# Substitutions in a nanobody against a Lachnospiraceae leucine-rich repeat protein

The site on this target, a leucine-rich repeat domain-containing protein from Lachnospiraceae, poses a mixed chemical problem. Lysine and arginine side chains, with charged tips on long aliphatic stems, lie among hydrophobic residues and the polar backbone groups of a strand. A binder must compensate for the water it displaces from each polar group it covers.

Target sequence: MSDQLNEIGDRAFFGCGSLDLLIIPDSVTKIGQDAFTGTNKQFIIQCSFGSYAEEYARKNKIKYQLV

Starting nanobody (VHH, 126 residues): QVQLQESGGGLVQAGGSLRLSCAASGNIRRIRTYGWYRQAPGKERELVASINDDDDTNYADSVKGRFTISRDNAKNTVYLQMNSLKPEDTAVYYCAAARVYFYPFTQDDRGLFDYWGQGTQVTVSS

Modelled complex:
Amino acid sequence: MSDQLNEIGDRAFFGCGSLDLLIIPDSVTKIGQDAFTGTNKQFIIQCSFGSYAEEYARKNKIKYQLV
Amino acid sequence: QVQLQESGGGLVQAGGSLRLSCAASGNIRRIRTYGWYRQAPGKERELVASINDDDDTNYADSVKGRFTISRDNAKNTVYLQMNSLKPEDTAVYYCAAARVYFYPFTQDDRGLFDYWGQGTQVTVSS
Repeated sequence: MSDQLNEIGDRAFFGCGSLDLLIIPDSVTKIGQDAFTGTNKQFIIQCSFGSYAEEYARKNKIKYQLV
Repeated sequence: QVQLQESGGGLVQAGGSLRLSCAASGNIRRIRTYGWYRQAPGKERELVASINDDDDTNYADSVKGRFTISRDNAKNTVYLQMNSLKPEDTAVYYCAAARVYFYPFTQDDRGLFDYWGQGTQVTVSS
């Protein structure tokens, strides 16, 4: 396997109220509709400076930490 | 690394004003949120105000309407304007910085701040 995650599908983590943390690698360049809708309020994305995930999280007002 | 240096503390009469400054230096490009915390004797350090890269602000209920957080990106400096000071505001005030983008911010997020200043004393006399 190339081991590269390239996208996160529509509703991939929809309603995951027990999900506290997700590391989104730089290889991810697409995140689907409602992928994180319904996650708990402490949920945090870990991502790299300047990554797609950073831009996505900022645009969608999702808490994120640069690693 | 990131260094934070507070200044502007001091002794002030109740009803007075002070402006605290926090100069940030070092590798600050990853900082996404700055905050001001305070710690009174015998109490836990508590959030006073925070500001993120989009200038979204958050304030503790006890300081809303009296304190204003702001920043000057050209000087890499964060400010806390404190008006209508009360003796209950007496504390050591700490500048803090995080690689975490917060919205909204809560007291539970204190552990996510990576960098802390040395603190500056604010004393409000009655």

All structures and binding outcomes described here are computed, not measured. Numbering is sequential along each chain and follows no antibody scheme. Each candidate carries one binder substitution and is compared with the parent sequence, the best design up to that point.

## R99→W

In the model, R99→W in CDR3 renders the binder less sticky toward the target. In the parent, R99 pairs its backbone with that of target L66 and is further hydrogen-bonded to the L66 main chain. The tryptophan candidate cannot be placed reliably, so its contacts are unknown, although the bulky indole may be hard to fit beside the strand. R99 is retained.

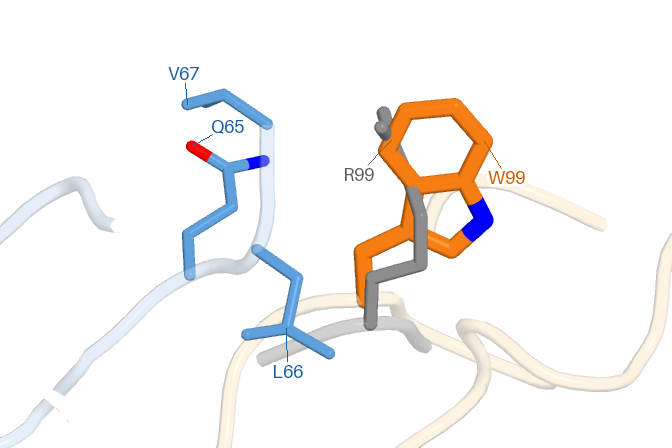
R99→W near target Q65, L66 and V67, with the old side chain in gray, the new one in orange and target residues in blue. Only one of the repeated predictions is pictured each time, with dashes for its possible hydrogen bonds; only those that persist from model to model count as bonds in the text.

## D109→F

Given D109→F, predicted binding stays about level. This CDR3 aspartate forms a salt bridge with target K63, whereas phenylalanine finds no lasting partner. The bridge from binder D56 to target K61 also disappears, which suggests that neither ion pair is essential here. The parent sequence is unchanged.

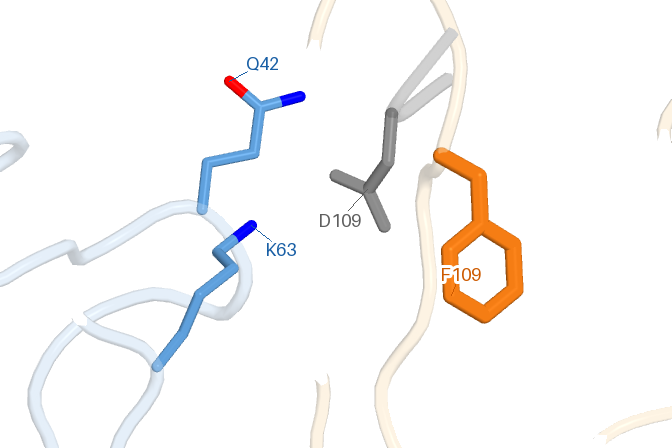
D109→F with target Q42 and K63.

## Y101→F

The likely effect of Y101→F in CDR3 is that modelled binding gets neither stronger nor weaker. Both rings rest against target R58 and Y64, and the backbone hydrogen bond to Y64 persists. Elsewhere, binder R29 gains contact with target F49 while binder V100 leaves target I44. The hydroxyl appears dispensable in this background, but the substitution is not adopted.

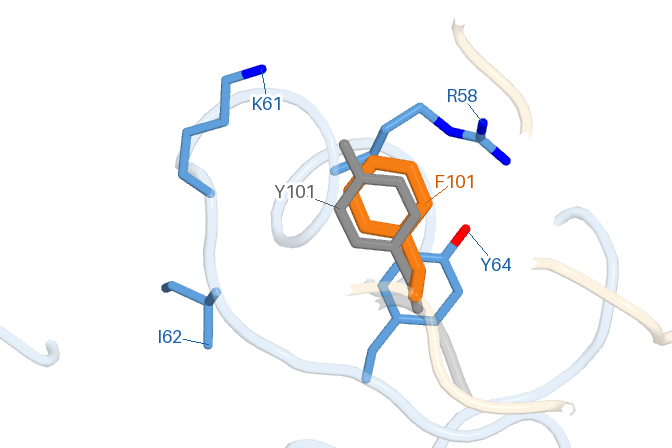
Y101→F among target R58, K61, I62 and Y64.

## Y101→R

With Y101→R, computed binding deteriorates relative to the parent sequence. Tyrosine lies against target R58 and Y64, but the arginine candidate yields no dependable structure for comparison. Losing the ring and bringing a positive charge close to R58 are both plausible costs. Tyrosine stays.

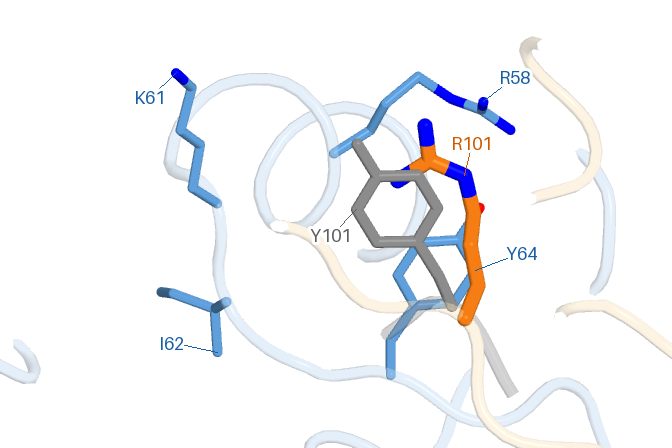
Y101→R with target R58, K61, I62 and Y64.

## R99→F

Following R99→F, the target is expected to be bound about as well as by the parent sequence. Phenylalanine preserves the backbone pairing with target L66, though the additional hydrogen bond is lost, as is the contact of binder V100 with target I44. The main chain thus seems to matter more than the charge, with room for a phenyl ring but perhaps not an indole. The parent keeps R99.

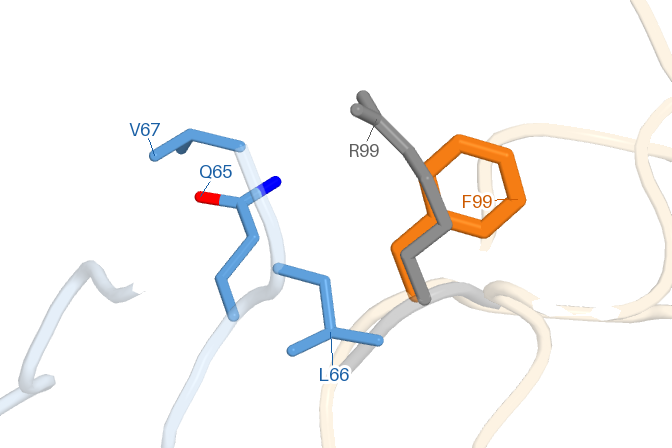
R99→F beside target Q65, L66 and V67.

## Y101→S

Introducing Y101→S is predicted to lower binding. Serine is too small to reproduce the broad surface that tyrosine presents to target R58 and Y64. That explanation remains an inference, because the position of this candidate on the target is uncertain. It is not carried forward.

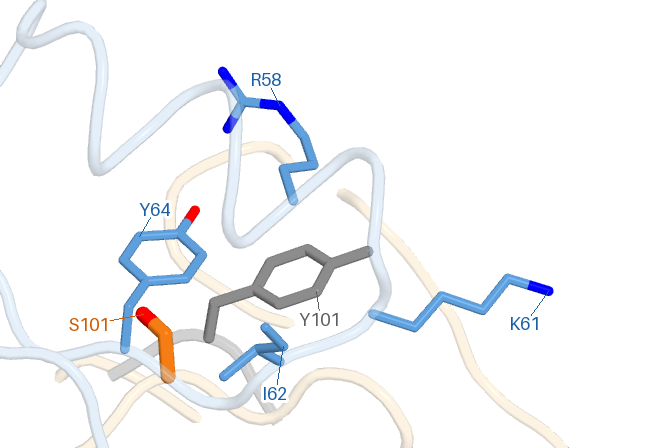
Y101→S near target R58, K61, I62 and Y64.

## D53→I

As modelled, D53→I in CDR2 renders the binder far stickier toward the target. A salt bridge with target R58 gives way to nonpolar contact with the same residue. Binder R32 no longer has its positive charge close to R58, binder R29 meets target F49, and binder F102 loses contact with target K63.

An exposed salt bridge often gains little over hydration of the separate charges, so covering the arginine with a branched hydrocarbon may be worth more. Reduced repulsion at R32 may also contribute. This candidate becomes the parent sequence.

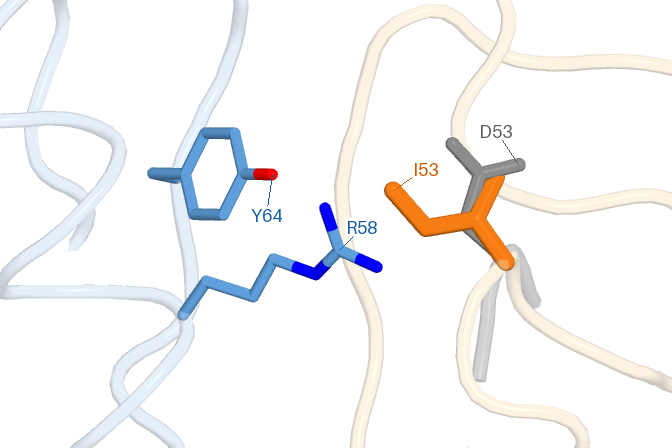
D53→I beside target R58 and Y64.

## D54→N

Given D54→N in CDR2, predicted binding drops sharply. In the new parent, binder D54 both lies against target R58 and forms a salt bridge with it, whereas asparagine only grazes that residue. Because the two side chains are similar in size, the lost charge is the probable cause. D54 is retained.

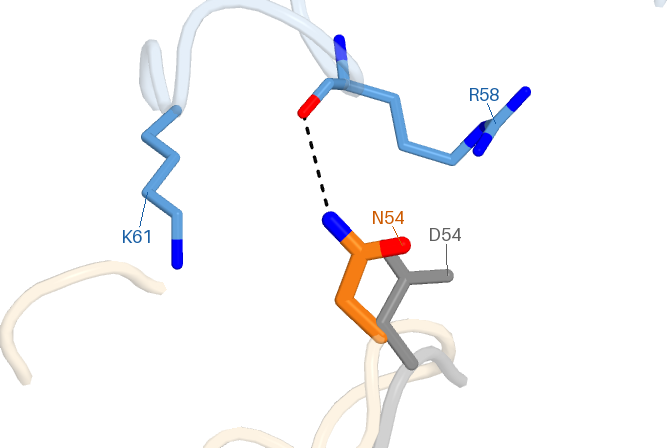
D54→N with target R58 and K61.

## D54→E

The predicted effect of D54→E is weaker binding. Glutamate maintains both the close contact and the salt bridge with target R58, and binder F102 regains target K63. However, binder R32 again lies near the like charge of R58. The extra methylene may shift the local geometry unfavorably, implying that length matters as well as charge. Aspartate stays.

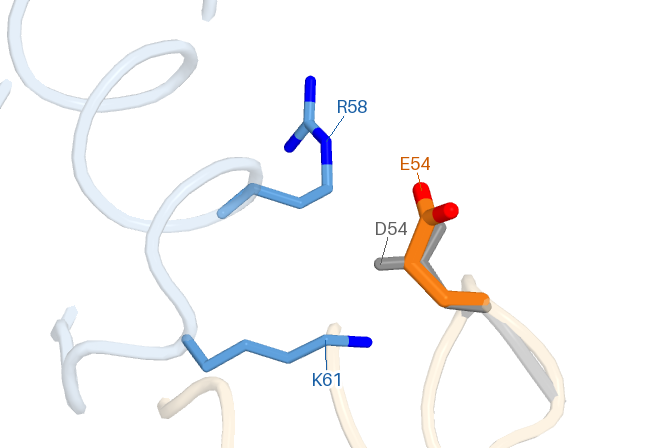
D54→E near target R58 and K61.

## V100→T

With V100→T in CDR3, computed binding improves over the parent sequence. Valine touches target I44, K63 and Q65. Threonine gives up I44, stays against K63 and Q65, and adds a hydrogen bond to Q65. Exchanging a methyl for a hydroxyl apparently satisfies a polar neighbor while preserving the β-branched shape. T100 joins I53 in the parent sequence.

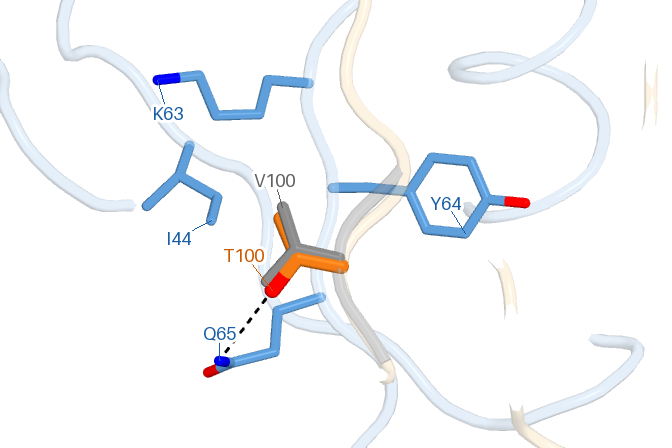
V100→T among target I44, K63, Y64 and Q65.

## I53→E

Following I53→E, the target is expected to be bound less well than by the parent sequence. Glutamate still contacts target R58 but forms no salt bridge, and a new contact between binder Y101 and target K61 does not compensate. Both acids tested at position 53 fare worse than isoleucine, consistent with a preference for nonpolar surface there. I53 is kept.

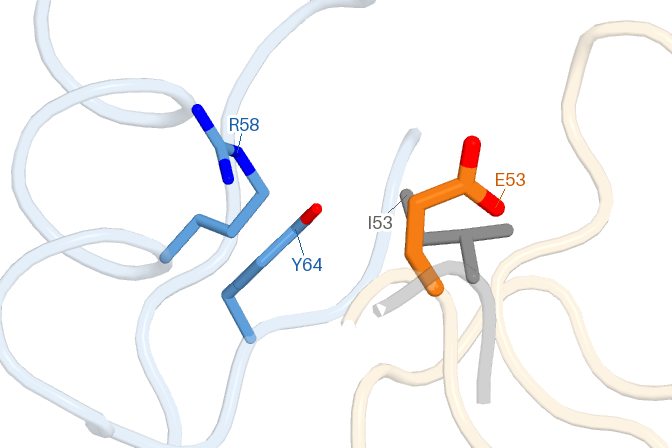
I53→E with target R58 and Y64.

## Y103→P

Introducing Y103→P in CDR3 is predicted to raise binding. Tyrosine reaches only target K61, whereas proline settles along the target loop at K61, I62 and K63. The compact ring probably fits this loop more closely, and its restricted backbone may help hold CDR3 in shape. P103 is carried into the parent sequence.

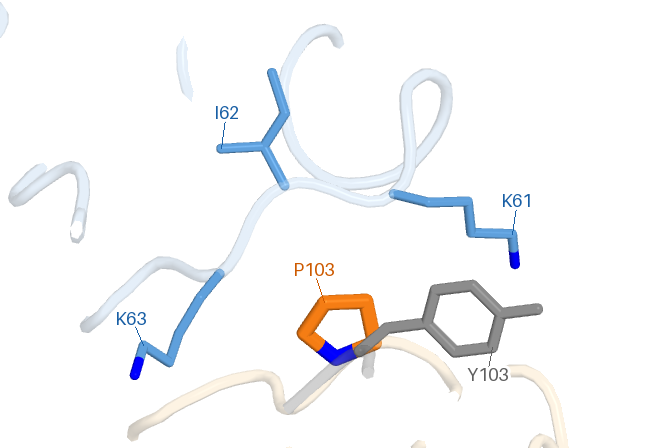
Y103→P beside target K61, I62 and K63.

## T100→N

In the model, T100→N renders the binder far less sticky toward the target. Asparagine keeps a hydrogen bond to target Q65 and leans against that residue, but it loses threonine's contact with target K63. The hydrogen bond alone is evidently insufficient. Valine and threonine both touch K63 and are β-branched, a shape that favors an extended backbone, and asparagine may suffer on both counts. T100 remains.

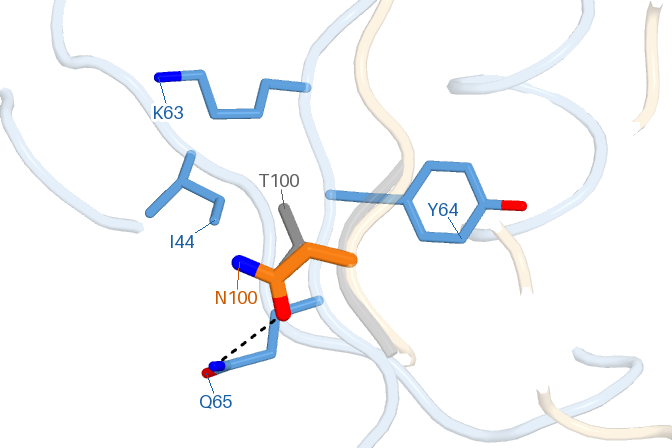
T100→N with target I44, K63, Y64 and Q65.

## T106→D

Given T106→D in CDR3, predicted binding stays roughly level. Threonine has no persistent contact with the target, while aspartate meets target K63 and forms a salt bridge with it. Binder P104 also reaches target K61. The cost of dehydrating and ordering the charged groups may cancel these gains, and the substitution is not adopted.

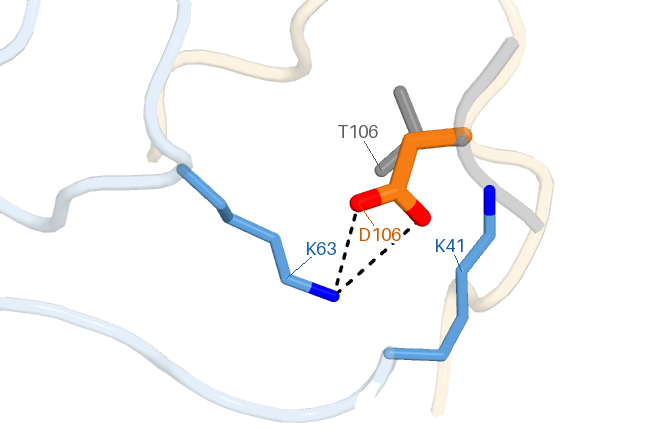
T106→D near target K41 and K63.

## Y101→V

The expected effect of Y101→V is that binding gets weaker. In the current parent, tyrosine contacts target R58 and Y64 and also hydrogen-bonds to target K61. Valine retains only the contact and backbone pairing with Y64. The hydrogen bond from binder R32 to target Y64 and the salt bridge from binder D54 to target K61 are also lost. A short side chain seems unable to span the gap between strand and helix, and Y101 is retained.

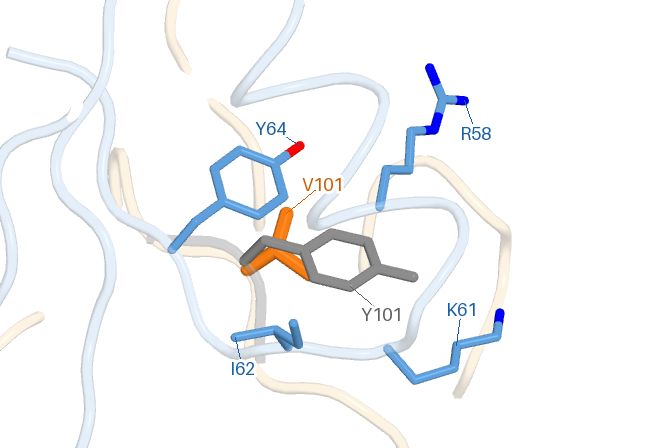
Y101→V among target R58, K61, I62 and Y64.

## Y101→W

With Y101→W, computed binding holds about steady against the parent sequence. Tryptophan preserves the contacts with target R58 and Y64, including the backbone pairing, and lies against target K61 instead of hydrogen-bonding to it. Binder T100 gains closer contact with target Q65. In exchange, binder D54 no longer rests against R58, and binder D54 and D56 lose their salt bridges to K61. The larger aromatic surface may offset those losses. The parent sequence is unchanged.

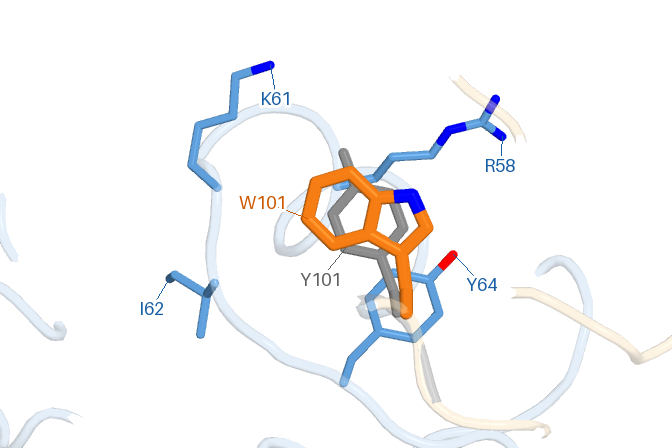
Y101→W beside target R58, K61, I62 and Y64.

## D53→I + V100→T + Y103→P

The best design overall combines these three substitutions. It is predicted to bind far better than the starting nanobody, and its interface is modelled with confidence.

Final sequence: QVQLQESGGGLVQAGGSLRLSCAASGNIRRIRTYGWYRQAPGKERELVASINIDDDTNYADSVKGRFTISRDNAKNTVYLQMNSLKPEDTAVYYCAAARTYFPPFTQDDRGLFDYWGQGTQVTVSS

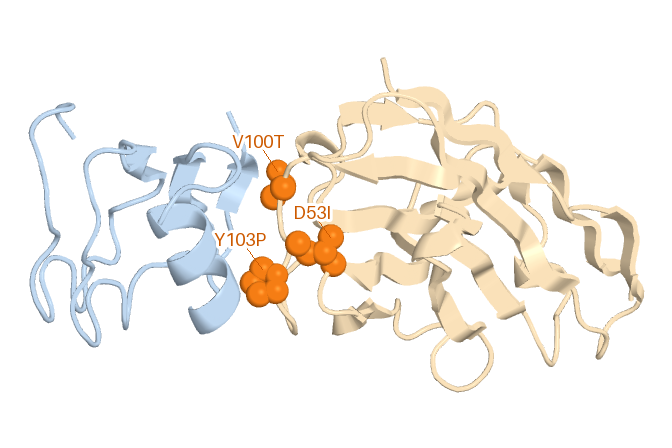
The whole final complex, with the target in pale blue, the binder in pale orange and the side chains from D53→I + V100→T + Y103→P as orange spheres.

## What the predictions favor

The predictions favor a CDR3 that pairs with the target strand, through backbone hydrogen bonds from binder positions 99 and 101 to target L66 and Y64. Position 99 accepts arginine or phenylalanine. Position 100 does best with threonine, which combines contact with target K63 and a hydrogen bond to target Q65. Position 101 calls for an aromatic ring against target R58 and Y64, and position 103 favors proline against the target loop.

In CDR2, target R58 is best served by a nonpolar isoleucine at binder position 53 next to a short, charged aspartate at 54. In CDR1, binder R29, R30 and R32 together cover target F49, Y64 and L66, and R32 forms a salt bridge with target E54, but no substitution tests these positions.

The predictions disfavor tryptophan at binder position 99, asparagine at 100, the nonaromatic residues tested at 101, an acid at 53, and a neutralized or lengthened side chain at 54. Adding or removing a peripheral salt bridge to target K63 changes predicted binding little, so on this basic surface negative charge appears useful only where it is precisely placed.